The target was MazG, a bacterial nucleotide pyrophosphohydrolase, represented by a sequence that may cover only one domain of the protein. Its binding site was almost entirely helical, a broad surface of aliphatic and aromatic side chains accompanied by several charged ones.

Target sequence: MAQLPEKPTLSDLQSYVAAVCQERGWTKDSPSEKFVLFIEEVGELAKAMRNAAGLYEEKAKQRDIDLEEEFADVLSYILDLANTFNIDLEKAFRAKEQVNETRVWE

The starting design was a three-helix minibinder of 68 residues: SEEDERLEEAAEKALPEVKELAEENPPYARILADFLRAFLEALPDTEETREFKSVLRRIIEVMEEVLQ

Here is the predicted structure of the unmutated complex.
């Protein structure tokens, strides 16, 4: 049974998702199916962000819970896709941040 | 193809949400667009990812057009 450390690194998260996918039999899903699910979840995240930002009515606390769940779902798809394409997310993030720091503003 | 159709259907549902997010809350949309662009650039350019990257780019660009 896969377990997540208390303070996981990004590598720990990738390993955890890989183990969970293997335990649940998801390793046979095609990248195309994962692509569809990811795009759908991006839409759901945007919807949750709009609800949290645009409405300060009687249901603000429920909207915050929905937003947290959608972030977790999107993150899970990112981790799964990164594993699928053998992407080291920490290295990718660090490389991208170095490019951004050298970018000249106009 | 059947896979392209499913991906387009998902895009049709996501596109209005991200566009309206950019209109209603530009800071959140900027964060989302920047995140998605970083992910887009990390993905390899292969036949397998071509249509996915095209759809993802379209989602990003809809927000970026509003944010200009």
């Amino acid at each position: 049974m896969a377990q997540l450390p208390e303070k996981p690194t990004l590598s720990d998260l990738q390993s955890y998702v890989a183990a969970v996918c293997q335990e649940r039999g998801w390793t046979k899903d095609s990248p195309s199916e994962k692509f569809v699910l990811f795009i759908e979840e991006v839409g759901e995240l945007a919807k949750a962000m709009r609800n949290a930002a645009g409405l300060y009515e009687e249901k603000a606390k429920q909207r915050d819970i929905d937003l947290e769940e959608e972030f977790a779902d999107v993150l899970s798809y990112i981790l799964d896709l990164a594993n699928t394409f053998n992407i080291d997310l920490e290295k990718a993030f660090r490389a991208k941040e170095q490019v951004n720091e050298t970018r000249v503003w106009e | 193809s059947e896979e392209d159709e499913r991906l387009e259907e998902a895009a049709e549902k996501a596109l209005p949400e991200v566009k309206e997010l950019a209109e209603e809350n530009p800071p959140y949309a900027r964060i989302l667009a920047d995140f998605l662009r970083a992910f887009l650039e990390a993905l390899p350019d292969t036949e397998e990812t071509r249509e996915f990257k095209s759809v993802l780019r379209r989602i990003i660009e809809v927000m970026e057009e509003v944010l200009q």

All structures were modelled rather than measured, so every effect on binding is a prediction. Each step made one substitution in the baseline, the best design up to that point, and only improvements were carried forward.

The first step evaluated Leu32→Phe in the binder's second helix, which was predicted neither to help nor to hurt binding. The leucine had rested against target Met49, and the larger ring kept that contact while reaching target Val42 and Leu45. Touching more of this hydrophobic patch brought no evident advantage, and Leu32 stayed.

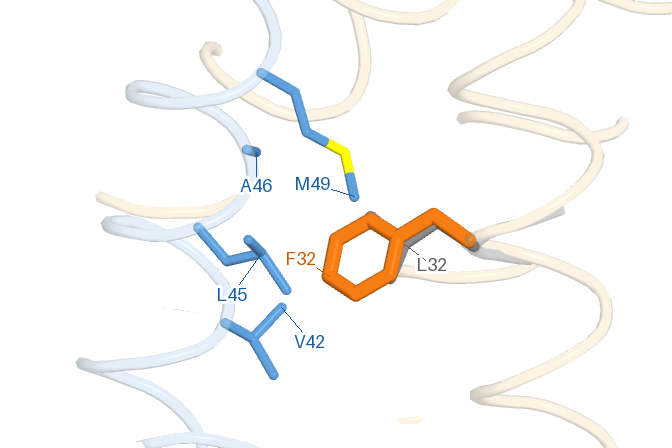
Leu32→Phe beside target Val42, Leu45, Ala46 and Met49, with the old side chain in gray, the new one in orange and target residues in blue. These views use one predicted model apiece and draw its polar contacts as dashes; the discussion ignores those that don't recur across predictions.

The Leu21→Ser form of the binder, altered in the first helix, was expected to grip the target about as tightly as the baseline. Leucine had spanned target Ala46, Met49 and Arg50, whereas the short serine reached only Ala46. New contacts elsewhere may have compensated: binder Val18 met target Ala46, binder Glu24 leaned on target Arg50, and binder Asn25 formed a hydrogen bond to the backbone of target Met49. The leucine was retained.

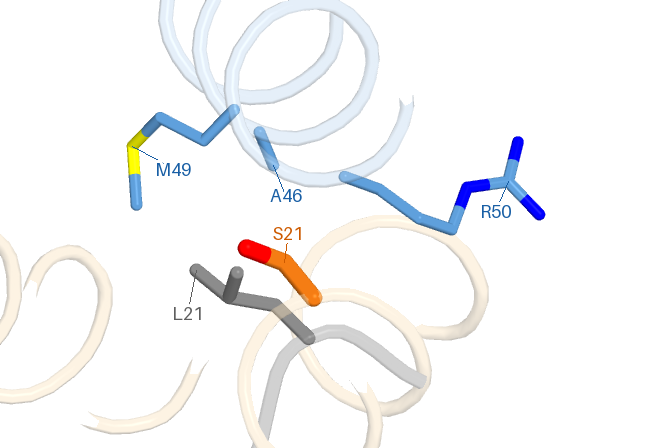
Leu21→Ser with target Ala46, Met49 and Arg50.

For Glu41→Asp in the second helix, the computed outcome was flat. Both acidic side chains formed a salt bridge with target Lys96. A lysine is long and flexible, which probably allowed the pairing to survive the loss of one methylene group from its partner. The baseline was unchanged.

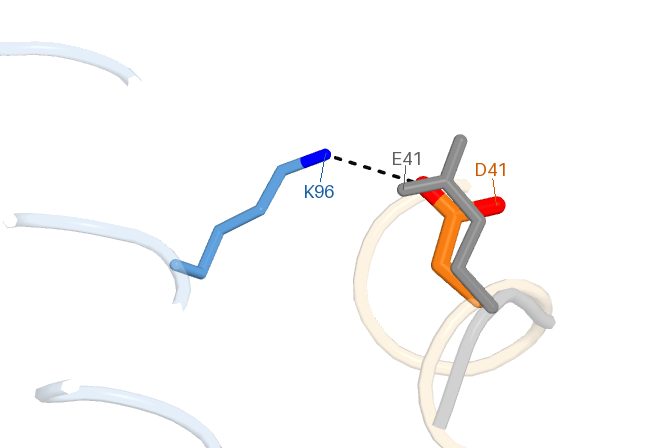
Glu41→Asp next to target Lys96.

Binding was next evaluated for Leu56→Tyr in the third helix, which hurt it severely in the prediction. The leucine had only grazed target Phe38 and Ile39. The variant could not be placed reliably on the target, so its contacts offered no explanation. One possibility is that a bulky ring tipped with a hydroxyl did not fit the space the leucine had occupied. The substitution was discarded.

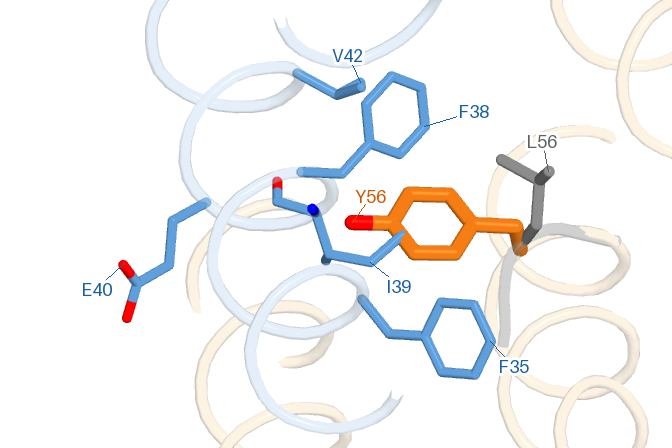
Leu56→Tyr, with the variant laid onto the earlier design's pose, near target Phe35, Phe38, Ile39, Glu40 and Val42.

With Leu36→Phe in its second helix, the binder was predicted to hold the target about as firmly as before. The ring preserved the leucine's contacts with target Phe38 and Val42 and added Val74. Binder Phe35, Ala38 and Ala42 also gained contacts with target Phe93, Lys96 and Ile87, respectively, while binder Glu3 lost its hydrogen bond to target Ser32. The rearrangement yielded no net benefit and was not adopted.

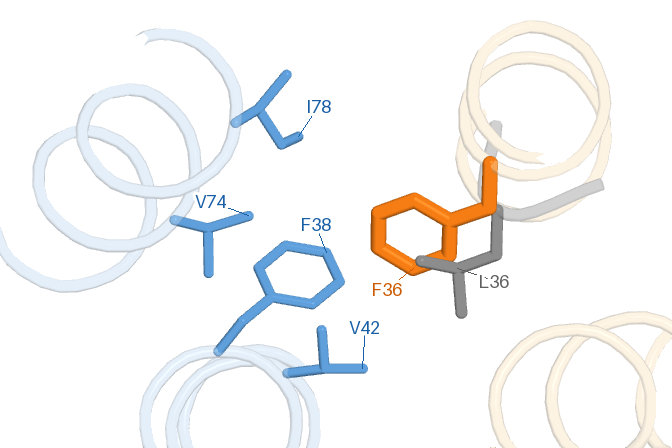
Leu36→Phe among target Phe38, Val42, Val74 and Ile78.

Computed against the baseline, Arg6→His in the first helix came out level. Arginine had made only glancing contact with target Glu33 and Val36, while histidine settled against the valine. The small gain in packing may have been offset by giving up a positive charge near the glutamate. Arg6 remained.

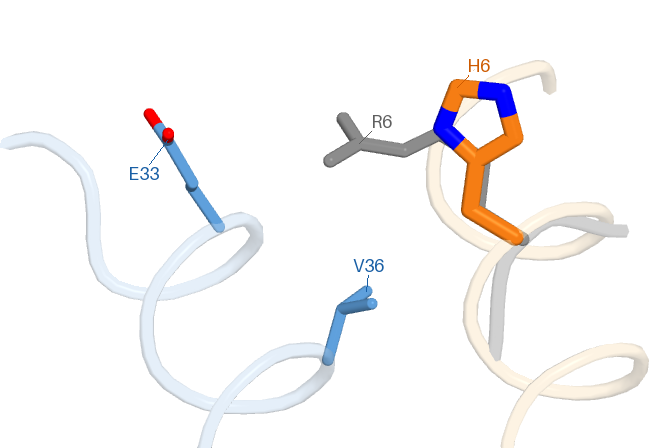
Arg6→His with target Glu33 and Val36.

Evaluation of Phe35→Met in the binder's second helix showed that it helped predicted binding. The phenylalanine had lain against target Val74 and Ile78, yet methionine only brushed target Leu45 and Val74, and the hydrogen bond from binder Glu3 to target Ser32 was lost. The contacts therefore did not explain the gain. A slimmer, flexible side chain may have let the surrounding surfaces fit with less strain. Met35 entered the baseline.

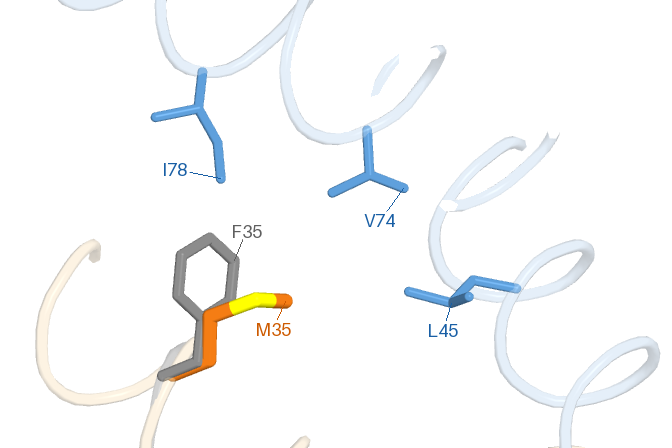
Binder Phe35→Met near target Leu45, Val74 and Ile78.

The Met35→Trp form of this new baseline was expected to grip the target less tightly. Methionine's light touch on target Leu45 and Val74 gave way to an indole with no consistent partner on the target, and binder Arg6 lost its packing against target Val36. Since both aromatic residues fared worse than methionine, the position appeared to suit a flexible chain better than a rigid ring. Met35 was kept.

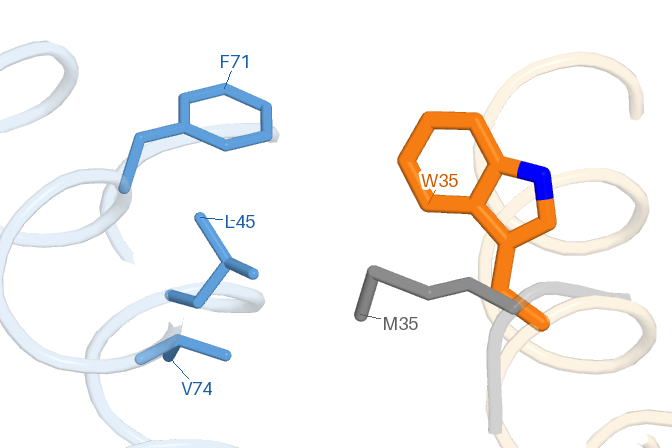
Met35→Trp near target Leu45, Phe71 and Val74.

For Phe52→Met in the third helix, the computed outcome was positive for binding. The ring had contacted target Phe35, Phe38 and Ile39, whereas methionine kept target Phe35 and reached Pro31, Ser32 and Phe85. Around it, binder Leu43 and Leu56 closed onto target Phe35 and binder Ala42 met target Ile87, although binder Leu7 lost target Ile39 and binder Leu36 lost target Phe38. Methionine's pliable, sulfur-containing chain sits well against aromatic rings, which may have allowed this cluster to repack more favorably. The substitution was carried forward alongside Met35.

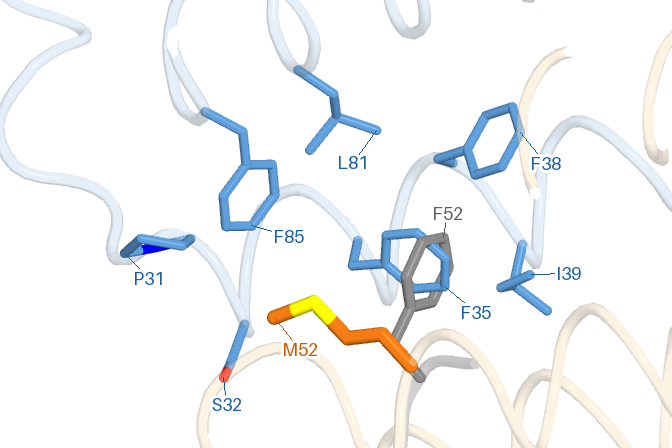
Phe52→Met among target Pro31, Ser32, Phe35, Phe38, Ile39, Leu81 and Phe85.

Arg6→Ala, in the first helix, neither helped nor hurt modelled binding. In this baseline the arginine lay against target Val36, which alanine scarcely reached. Together with the earlier histidine result, this suggested that the position contributed little. The baseline kept its arginine.

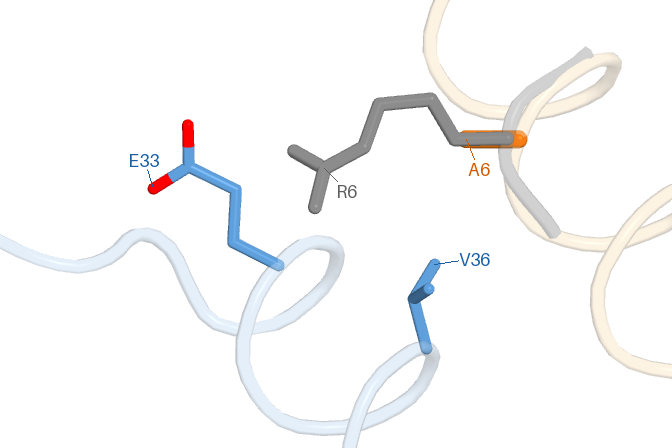
Arg6→Ala with target Glu33 and Val36.

The Leu21→Gln form was predicted to grip the target far less tightly. From the first helix, glutamine still touched target Ala46, Met49 and Arg50, but binder Leu32 lost its contacts with Ala46 and Met49. A new salt bridge between binder Arg6 and target Glu33 did not make up the difference. Polarity alone was an unlikely cause, because serine had been tolerated here in an earlier baseline. More plausibly, the longer glutamine carried its amide into the hydrophobic patch and disturbed neighboring packing. Leu21 stayed.

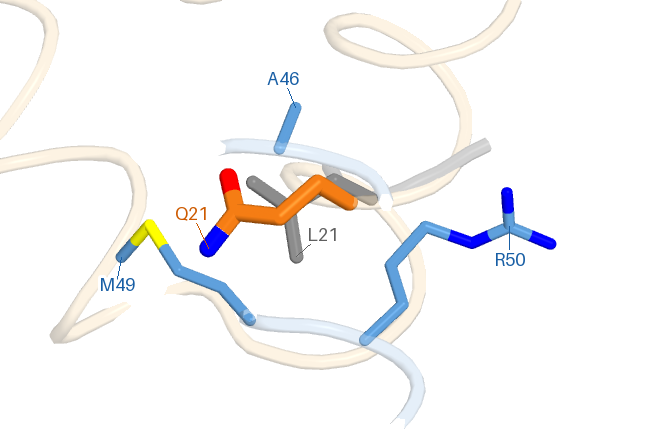
Leu21→Gln with target Ala46, Met49 and Arg50.

Computed against the same baseline, Val18→Tyr in the first helix was strongly negative for binding. Valine had been in marginal contact with target Val42 and Ala46. Tyrosine pressed against target Val42 and Gly43 and formed a hydrogen bond to the backbone of Ile39, and binder Leu32 also reached Val42. However, binder Ala10 came away from target Ile39 and Glu40, and binder Leu43 from target Phe35. The large ring may have acted as a wedge, gaining local contacts at the expense of the wider fit. It was rejected.

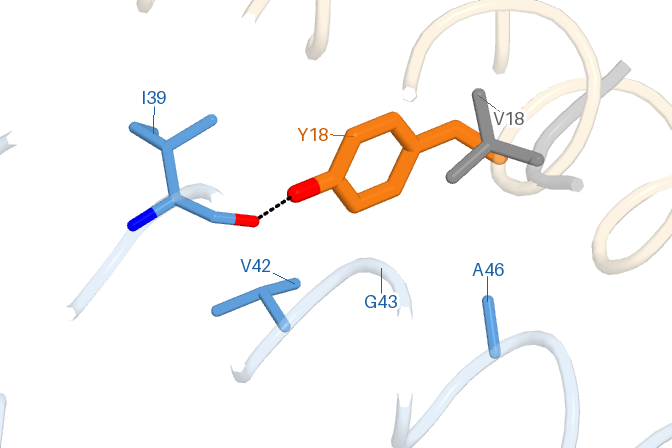
Val18→Tyr beside target Ile39, Val42, Gly43 and Ala46.

Binding was then evaluated for Ala11→Gly, also in the first helix, which made no appreciable predicted difference. Both residues only skimmed target Ile39. Binder Leu56 gained a contact with that isoleucine, while binder Ala10 lost one with target Glu40. The methyl group seemed dispensable despite glycine's tendency to loosen helices, but the baseline retained it.

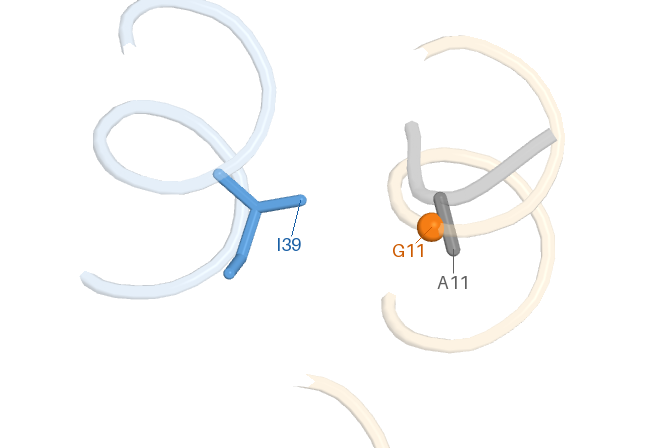
Ala11→Gly next to target Ile39.

With Glu3→Pro, the binder was expected to hold on about as tightly as the baseline. Glutamate had rested on target Ser32 and formed a hydrogen bond with it, whereas proline made only faint contact with Ser32 and Val36. Binder Ala10 and Leu43 also lost their contacts with target Glu40 and Phe35, respectively. Proline is often tolerated in the first turn of a helix, and a peripheral hydrogen bond competes with water, which may explain the indifference. Glu3 remained.

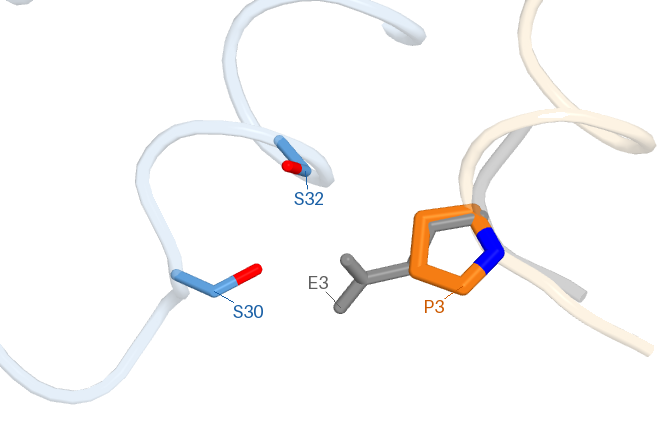
Glu3→Pro near target Ser30 and Ser32.

The charge reversal Glu20→Lys, in the first helix, gave a flat computed outcome. Lysine still lay against target Arg50, but a salt bridge had been replaced by two positive charges close together. Binder Glu17 and Glu24 also paired with that arginine and may have cushioned the change. The substitution was not retained.

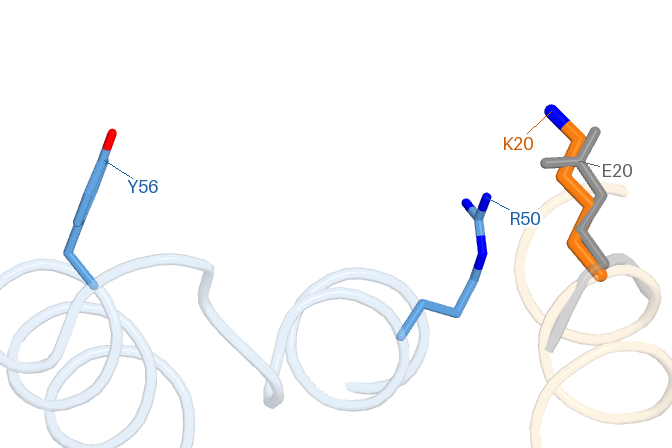
Glu20→Lys with target Arg50 and Tyr56.

Binding was evaluated for Ala38→Phe in the second helix, which was predicted to help. Alanine had hardly reached target Lys96, while the ring lay against target Leu89, Ala92, Phe93 and Lys96. It probably covered a hydrophobic surface that the methyl group had left unused, with the lysine's aliphatic stem forming one edge. No contacts were lost elsewhere, and the variant became the baseline.

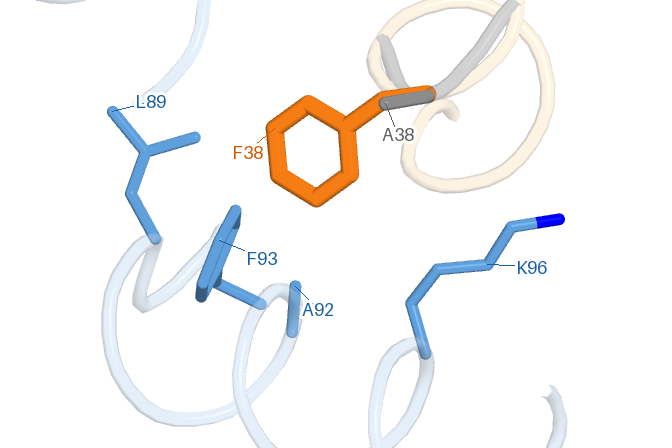
Binder Ala38→Phe among target Leu89, Ala92, Phe93 and Lys96.

The best design thus combined Phe35→Met, Phe52→Met and Ala38→Phe. Its predicted binding was far better than that of the starting design, and its interface was modelled with confidence.

Final sequence: SEEDERLEEAAEKALPEVKELAEENPPYARILADMLRFFLEALPDTEETREMKSVLRRIIEVMEEVLQ

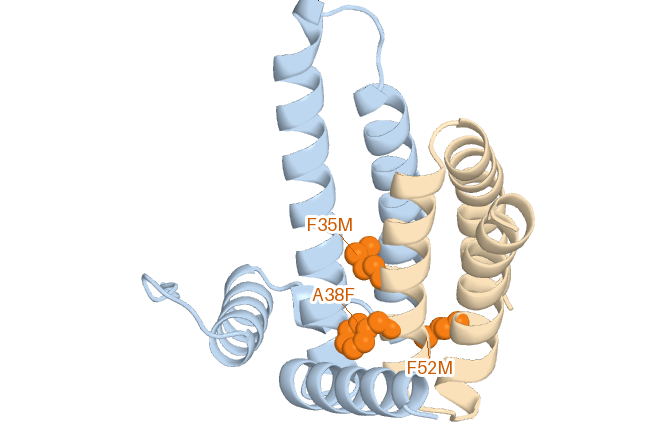
The final complex, with the target in pale blue, the binder in pale orange and the side chains that differ from the start as orange spheres.

Overall, the predictions favored a broad hydrophobic interface with side chains sized to their surroundings. They preferred methionine to the aromatic residues tried at binder positions 35 and 52, and phenylalanine to alanine at position 38, facing target Leu89, Ala92 and Phe93. Much of the remaining modelled interface came from binder Leu21 and Leu32 on target Ala46 and Met49, binder Phe39 on target Phe38, Ile78 and Leu81, and binder Leu7, Leu43 and Leu56 around target Phe35. Acidic binder residues paired with target Arg50 and Lys96, although the individual changes tried at charged positions 3, 6, 20 and 41 mattered little. The substitutions to avoid were tyrosine in place of binder Val18 or Leu56, glutamine at position 21 and, less severely, tryptophan at position 35. Added bulk was favored only where it appeared to reach unused hydrophobic surface while leaving the neighboring packing intact.